The target is an HNH domain-containing protein from Bacillota.

Target sequence: MARHAILQAFYTSEVWRLFRLTLIGERGNGCQRCGRIIAKSVDIIGHHKIELTPENVNDHSISLNPDLVELICYDCHNQEHKRFGYQNRKEVFLVYGPPLSGLLELVRQQMSRGDLIVNMDMLYSALSGLPDYDKPDALFSNVIGVQNFLIDNIKTRLGKWGTAWIVGGFPEKFKRDRLAEETGAELIYCPVSREDCLARLESNEALQYRKDEWRGYIEKWFEQYRE

Starting minibinder sequence: SRKMRGLQSWARKLAPAKTKSERRTALYSILAIIEQAKMEMSPGEAETFRVFTEVEAAAKAVMAGEIEYADIQNKVQDFINQ

Modelled complex:
């Protein structure tokens, strides 16, 4: 618990997000191991050459040192771990927070091959064939149906997945606590402030054409949020 | 205050950084200290919050090329010393 919490706090921090994005801007979006072009910045993993631990993560000469971080794709990151994704304990995490808090980035940093991700945006993209920002209203019931099916699989530990990651906004305390209890999930909160979410929106060039819509999503999340 | 003394300690580490990489690490380190401290601040620490916010903005301005690294050391010390 304490080991994961300290590393989770680092990977959810604003300073880590800015550090990683700065490196991406300077080095480009090619994987430094295999050369593959990585289309979305969320899919670019900042990999530490010296493994971060609870004992060294606050030594910023290791954790925030550009010379000790490579930008690699997910496949190269998985090969570095040299693990099959299946794990005996079948842990479940519920990762939640406001829009633009970096939930999937956090999960990708910690996941292994064979883990299960349950996330509405990813399911929309998988079922529609569209980019994750284009979610047709007509498919909502189909997408939520698949999400509910996967949640039921997690509740009964059905399948050979190693770790399950339930990822979403979940602002309402009662609903997320109930889901965590029903699935046996450990809660992971990404504590990005309203002010920081709005700042990230302003600096995200890809979202400028939908800025008012996304501002509304952020404000609604914080209106609903209860600890 | 303990948080202000911590900031002063980290600000002194800005001066010896000579390479681009060392300077980047130093700037991100002080931003990390600020972020953690802001999460721990109480409502009664408004002046400390203001100082940390000004230092944060200055560090970001250095990274954006808007001010020189050498200038931030003086700005940080001035914010702390008021």
């Amino acid at each position: 618990m304490a080991r994961h919490a300290i590393l989770q706090a680092f990977y959810t921090s604003e300073v880590w997000r800015l550090f990683r994005l700065t490196l991406i801007g300077e080095r480009g979006n090619g994987c430094q191991r295999c050369g593959r072009i990585i289309a979305k910045s969320v899919d670019i993993i900042g990999h530490h050459k010296i493994e971060l631990t609870p004992e060294n993560v606050n030594d910023h000469s290791i954790s925030l040192n550009p010379d000790l971080v490579e930008l690699i794709c997910y496949d190269c990151h998985n090969q570095e771990h040299k693990r099959f994704g299946y794990q005996n304990r079948k842990e479940v995490f519920l990762v939640y927070g406001p829009p633009l808090s970096g939930l999937l980035e956090l999960v990708r940093q910690q996941m292994s091959r064979g883990d299960l991700i349950v996330n509405m945006d990813m399911l929309y993209s998988a079922l529609s064939g569209l980019p994750d920002y284009d979610k047709p209203d007509a498919l909502f019931s189909n997408v939520i149906g698949v999400q509910n099916f996967l949640i039921d699989n997690i509740k009964t530990r059905l399948g050979k997945w190693g770790t399950a990651w339930i990822v979403g906004g979940f602002p309402e305390k009662f609903k997320r606590d109930r889901l965590a209890e029903e699935t046996g999930a450990e809660l992971i909160y990404c504590p990005v402030s309203r002010e920081d979410c709005l700042a990230r929106l302003e600096s995200n060039e890809a979202l400028q054409y939908r800025k008012d819509e996304w501002r509304g999503y952020i404000e609604k999340w914080f209106e609903q949020y209860r600890e | 205050s303990r948080k202000m003394r911590g900031l002063q300690s980290w600000a002194r580490k800005l001066a010896p950084a000579k390479t681009k990489s060392e300077r980047r690490t130093a700037l991100y380190s002080i931003l990390a200290i600020i972020e953690q401290a802001k999460m721990e601040m109480s409502p009664g620490e408004a002046e400390t919050f203001r100082v940390f916010t000004e230092v944060e903005a200055a560090a970001k301005a250095v990274m954006a090329g808007e001010i020189e690294y050498a200038d931030i050391q003086n700005k940080v010390q001035d914010f702390i010393n008021q």

All structures and outcomes described here were computed, so they are predictions rather than measurements.

## Variant 1: K60R

K60R, in the binder's third helix, was disfavored by the calculation relative to the starting design, which served as the first reference. Lys60 had only grazed target Leu18, and with arginine the binder could not be placed reliably. The edit preserved the positive charge, and so faint a contact did not explain the result.

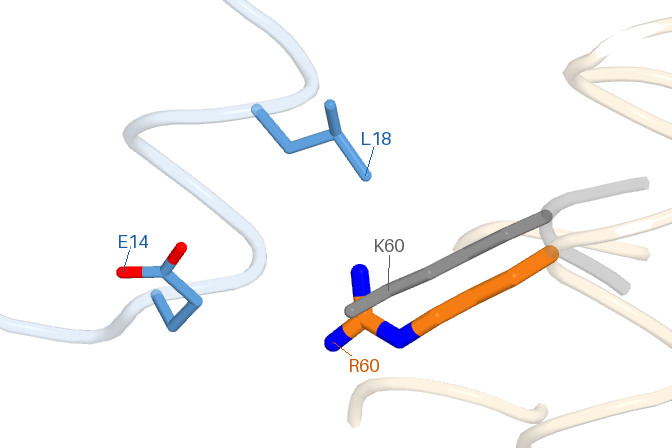
The K60R edit near target Glu14 and Leu18, with the old side chain gray, the new one orange and target residues blue. These views use one predicted model apiece and draw its polar contacts as dashes; the discussion ignores those that don't recur across predictions.

## Variant 2: T25Q

With T25Q, in the second helix, the design was expected to be a weaker binder. Thr25 had hydrogen-bonded to the backbone of target Leu64, whereas the variant had no dependable binding geometry. Glutamine can also form hydrogen bonds, but it was probably too long to make this one.

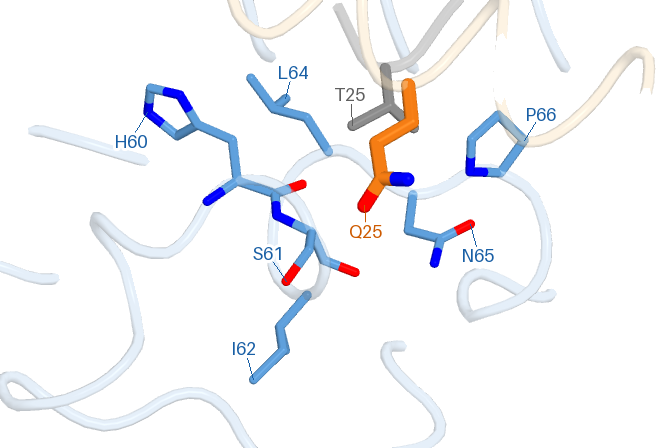
The T25Q edit beside target His60, Ser61, Leu64, Asn65 and Pro66.

## Variant 3: L31I and E35K

The calculation disfavored the second-helix pair L31I and E35K. In the reference, Leu31 had brushed target Val15, while Glu35 had rested against target Ser13 and Glu14 and hydrogen-bonded to the backbone of Glu14 and Val15. The variant's placement was uncertain. Lysine cannot accept hydrogen bonds from backbone amides, a plausible cause, although neither edit was tested alone.

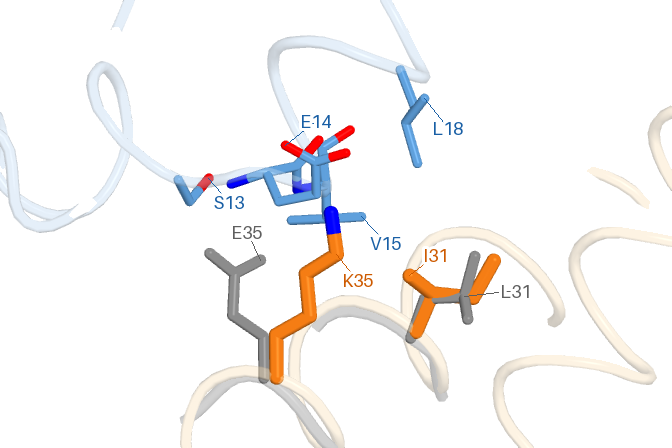
E35K and L31I laid onto the reference pose, with target Ser13, Glu14, Val15 and Leu18.

## Variant 4: Y28F

Y28F, in the second helix, was expected to give a far stronger binder and became the reference. Tyr28 had sat among target Val15, Leu18, Phe19 and Leu64, with a hydrogen bond to Thr22. Phenylalanine kept those nonpolar neighbors and packed against Thr22 instead. This greasy patch seemingly preferred a plain ring, perhaps because stripping water from the hydroxyl cost more than its hydrogen bond repaid.

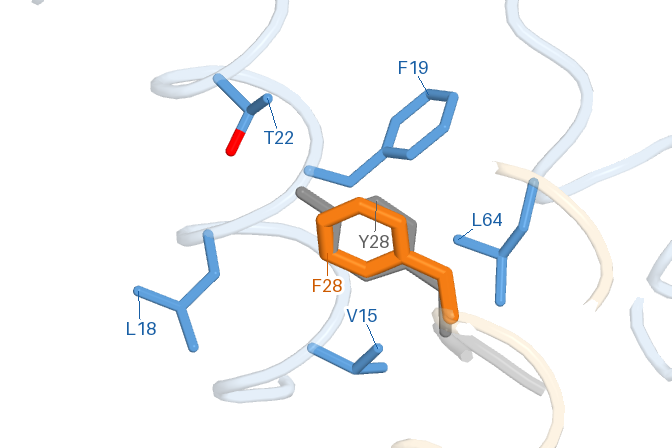
The Y28F edit among target Val15, Leu18, Phe19, Thr22 and Leu64.

## Variant 5: F28M

At the same position, F28M was strongly disfavored. Methionine still reached target Val15, Leu18, Phe19 and Leu64 but lost the contact with Thr22. Being hydrophobic was apparently not enough: a flexible chain probably filled the space less well than a flat, rigid ring.

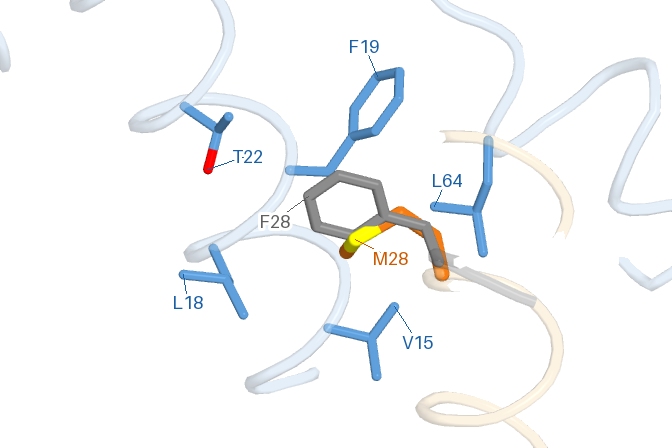
The F28M edit with target Val15, Leu18, Phe19, Thr22 and Leu64.

## Variant 6: R24Q

The calculation favored R24Q, early in the second helix, and the edit was carried forward. Arg24 had formed a salt bridge with target Glu26 and leaned on Pro66. Glutamine kept the proline contact and hydrogen-bonded to Glu26, while binder Lys20 took up a salt bridge to that same glutamate. Sharing the carboxylate between neighboring helical turns may have served better than arginine alone.

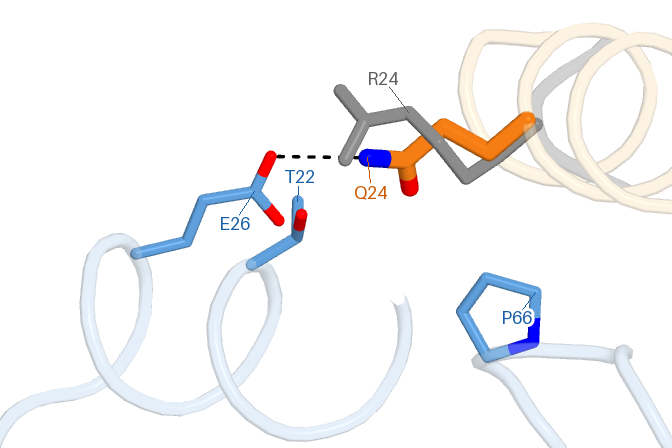
The R24Q edit near target Thr22, Glu26 and Pro66.

## Variant 7: K20R and F28Y

Combining K20R with F28Y was expected to make a much weaker binder. Arg20 preserved the salt bridge to target Glu26. Tyr28 again hydrogen-bonded to target Thr22 in place of packing against it, and binder Ser21 lost its bond to target Asn65. Variant 4 made the hydroxyl the likelier cause, though a cost from arginine could not be excluded.

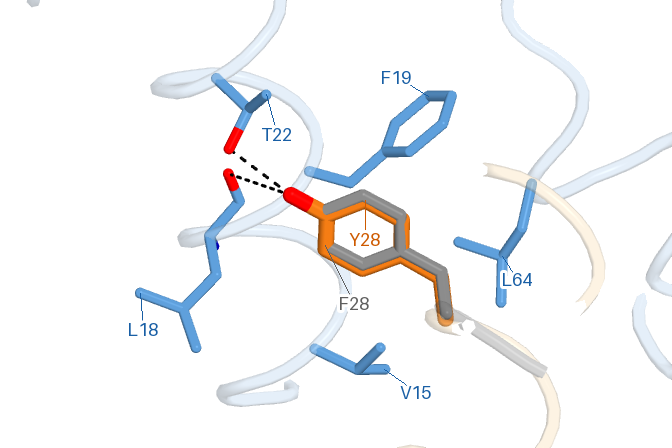
The F28Y edit among target Val15, Leu18, Phe19, Thr22 and Leu64.

## Variant 8: S21E

S21E, near the start of the second helix, was heavily disfavored by the calculation. Ser21 had hydrogen-bonded to Asn65 and Asp67 in a target loop, and the variant yielded no trustworthy model of the complex. Glutamate probably crowded that loop while bringing a negative charge close to the aspartate.

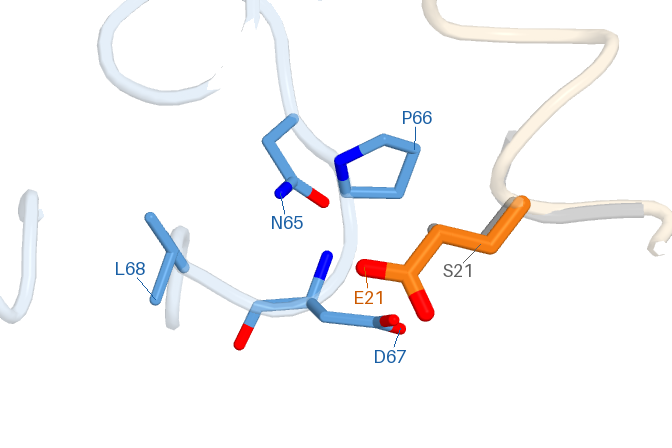
S21E laid onto the reference pose, with target Asn65, Pro66, Asp67 and Leu68.

## Variant 9: T25I and A32G

A far weaker binder was expected from T25I together with A32G. Isoleucine, lacking a hydroxyl, gave up the bond to the backbone of target Leu64 and lay against Asn65 and Pro66. Ala32 had packed against target Val15, but glycine only skimmed Val15 and His60. Binder Ser21 and Ser29 also lost their respective bonds to target Asn65 and His60. Glycine tends to loosen helices, so either edit could have contributed.

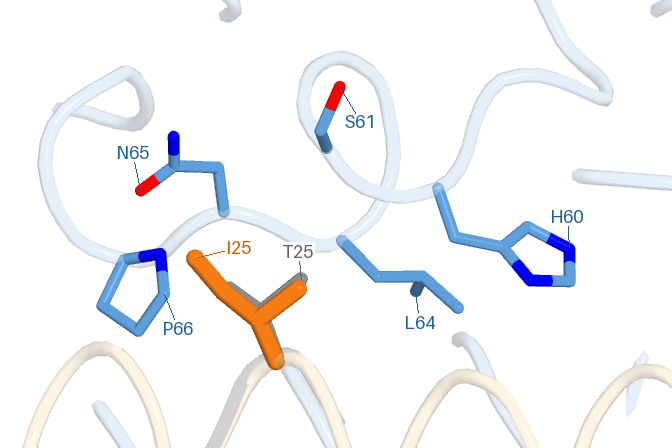
The T25I edit beside target His60, Ser61, Leu64, Asn65 and Pro66.

## Variant 10: T25L

The single edit T25L was disfavored. Leucine contacted target His60, Ser61 and Asn65, and binder Ala32 gained contact with His60. However, the bond to the target Leu64 backbone disappeared, as did those from binder Ser21 to Asn65 and Ser29 to His60. Along with the glutamine and isoleucine variants, this suggested that threonine's short reach and hydroxyl suited the loop better than extra bulk.

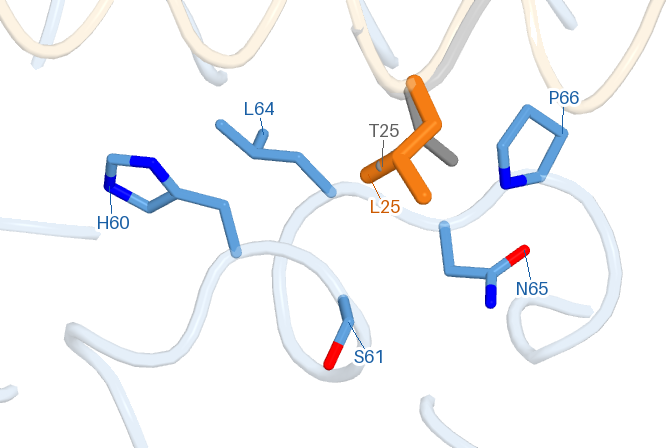
The T25L edit with target His60, Ser61, Leu64, Asn65 and Pro66.

## Variant 11: I33L and M63L

The variant carrying I33L and M63L was expected to be a stronger binder, and both edits entered the reference. In the second helix, Leu33 settled against target His60, which isoleucine had scarcely reached. In the third, Leu63 lightly touched target Leu18, where methionine had made no consistent contact. Closer packing at His60 was a plausible explanation, but the two edits were never separated.

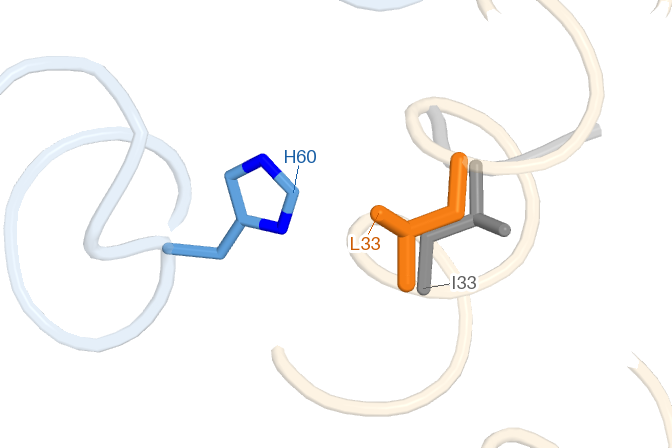
The I33L edit next to target His60.

## Variant 12: K20N and E35Q

K20N with E35Q was disfavored by the calculation. The shorter, neutral Asn20 lost the salt bridge to target Glu26. Gln35 kept only glancing contact with target Glu14 and Val15, without glutamate's backbone hydrogen bonds. Each edit removed a charged anchor from one end of the binding helix, and either loss might have mattered.

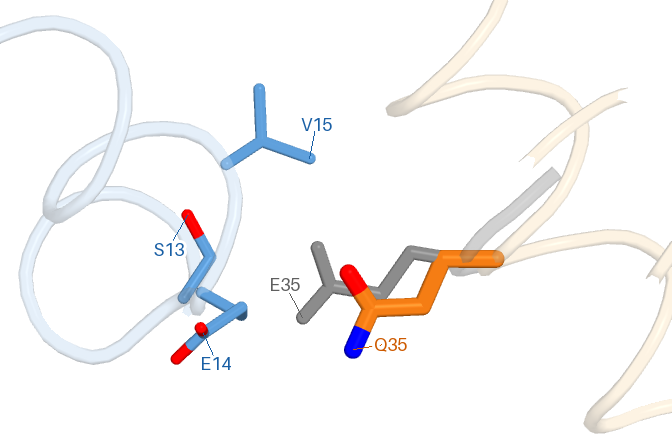
The E35Q edit near target Ser13, Glu14 and Val15.

## Variant 13: L31R

The calculation strongly disfavored L31R. Leu31 had made only marginal contact with target Val15 and Leu18, and arginine found no lasting partner. One turn away, binder Glu35 lost its packing against target Ser13 and Glu14 and its bond to the Glu14 backbone. The long, positive side chain may have drawn Glu35 aside or shifted the helix, so that a peripheral edit disturbed a neighboring anchor.

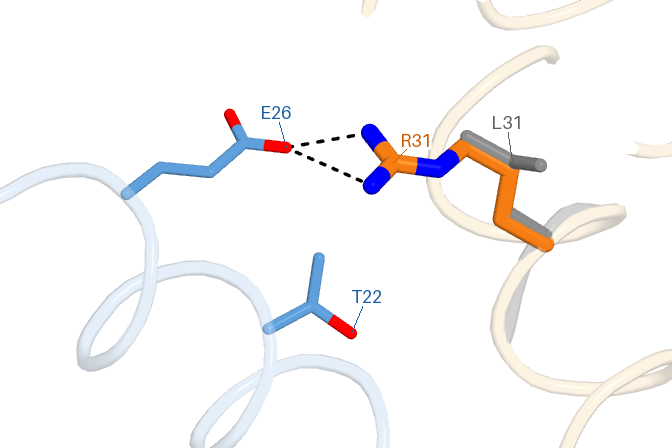
L31R with the reference binder laid onto the variant's pose, showing target Thr22 and Glu26.

## Variant 14: Q24V and K60Q

With Q24V and K60Q, the design was expected to be a much weaker binder. Valine nestled against target Phe19 and Pro66 but could not hydrogen-bond to Glu26. Lys60, which in this reference lay against target Leu18, gave way to a glutamine that hardly reached it. Binder Phe28 also lost target Val15, and Glu35 lost its Ser13 contact and Glu14 backbone bond. Such scattered losses suggested a shifted binder, attributable to neither edit alone.

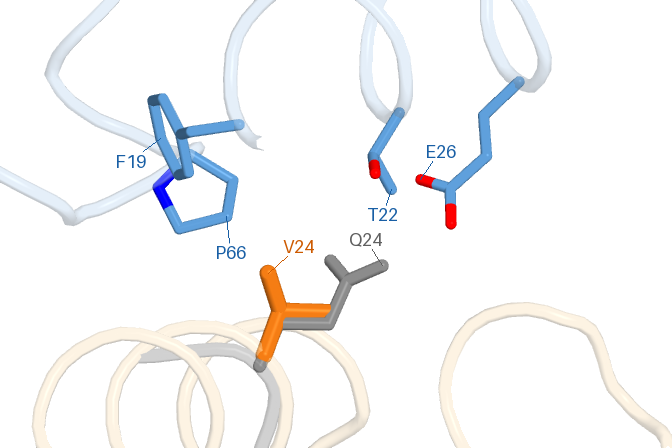
The Q24V edit among target Phe19, Thr22, Glu26 and Pro66.

## Variant 15: K60M

On its own, K60M was disfavored. Although more hydrophobic, methionine merely brushed target Leu18, where lysine had packed, presumably through its carbon chain. Lysine's charge may also have helped near target Glu14, but the earlier arginine result suggested that charge alone was insufficient.

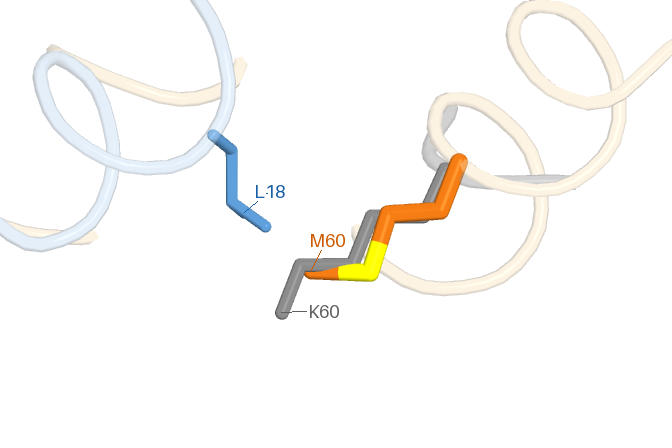
The K60M edit beside target Leu18.

## Variant 16: T25G and F28V

Together, T25G and F28V were expected to give a far weaker binder. No convincing arrangement of the complex emerged. Glycine removed the hydroxyl that had bonded to the target Leu64 backbone, and valine was probably too small to span the patch around target Val15, Leu18 and Phe19. Their separate costs remained unknown.

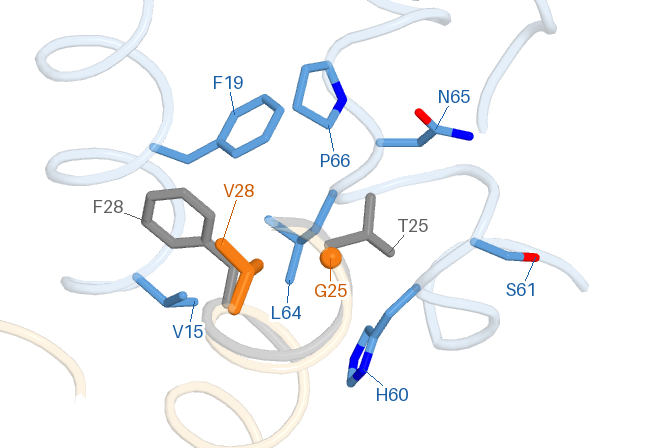
F28V and T25G laid onto the reference pose, with target residues including Val15, Phe19, Leu64 and Asn65.

## Variant 17: E35D and Q36E

The calculation was essentially indifferent to E35D with Q36E, so the reference stayed. The shorter Asp35 lost the backbone bonds and only grazed target Glu14 and Val15, while Glu36 gave up glutamine's faint contact with target Asn58. The contacts did not explain this tolerance. Possibly negative charge at position 35, absent from the lysine and glutamine variants, mattered more than the exact bonds.

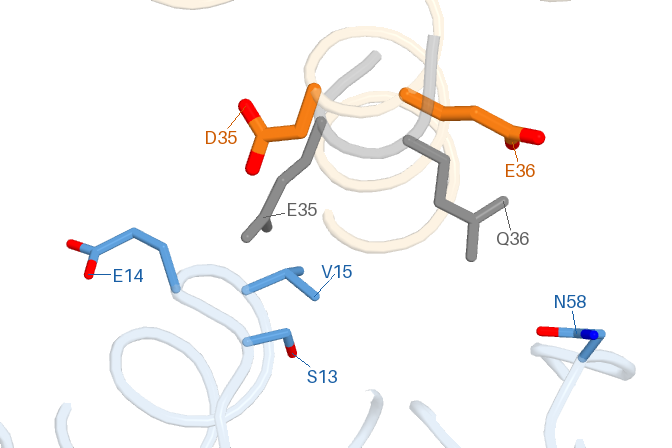
The E35D and Q36E edits near target Ser13, Glu14, Val15 and Asn58.

## The best design and the target's preferences

Variant 11 ranked highest overall. It carried R24Q, Y28F, I33L and M63L and was expected to be a far stronger binder than the start, with a confidently modelled interface.

Final sequence: SRKMRGLQSWARKLAPAKTKSERQTALFSILALIEQAKMEMSPGEAETFRVFTEVEAAAKAVLAGEIEYADIQNKVQDFINQ

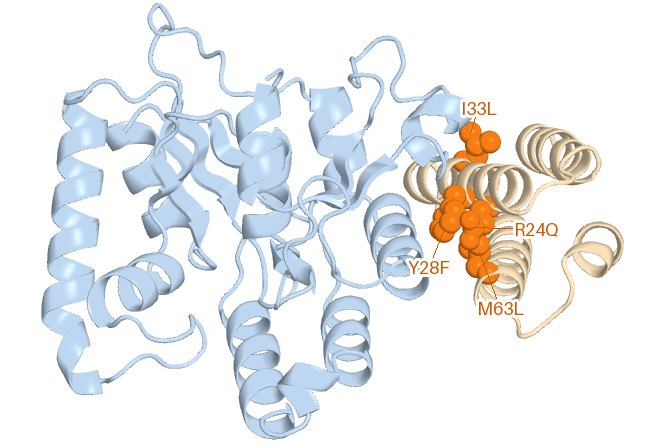
The whole final complex, with the target pale blue, the binder pale orange and side chains that differ from the start as orange spheres.

The predictions favored a binding helix centered on Phe28, its plain ring set among target Val15, Leu18, Phe19, Thr22 and Leu64. Small hydroxyl-bearing binder residues suited the target loop and its flank: Ser21 at Asn65 and Asp67, Thr25 at the Leu64 backbone, and Ser29 at His60. Binder Lys20 and Gln24 shared target Glu26, while an acidic residue at 35 faced target Glu14 and Val15. Binder Ala32, Leu33 and Lys60 added packing against target Val15, His60 and Leu18, respectively.

The predictions argued against tyrosine or methionine at binder position 28, glutamate at 21, larger side chains at 25, arginine at 31 and replacement of Lys60. Less directly, paired edits argued against losing the negative charge at 35 or the polar partners of target Glu26.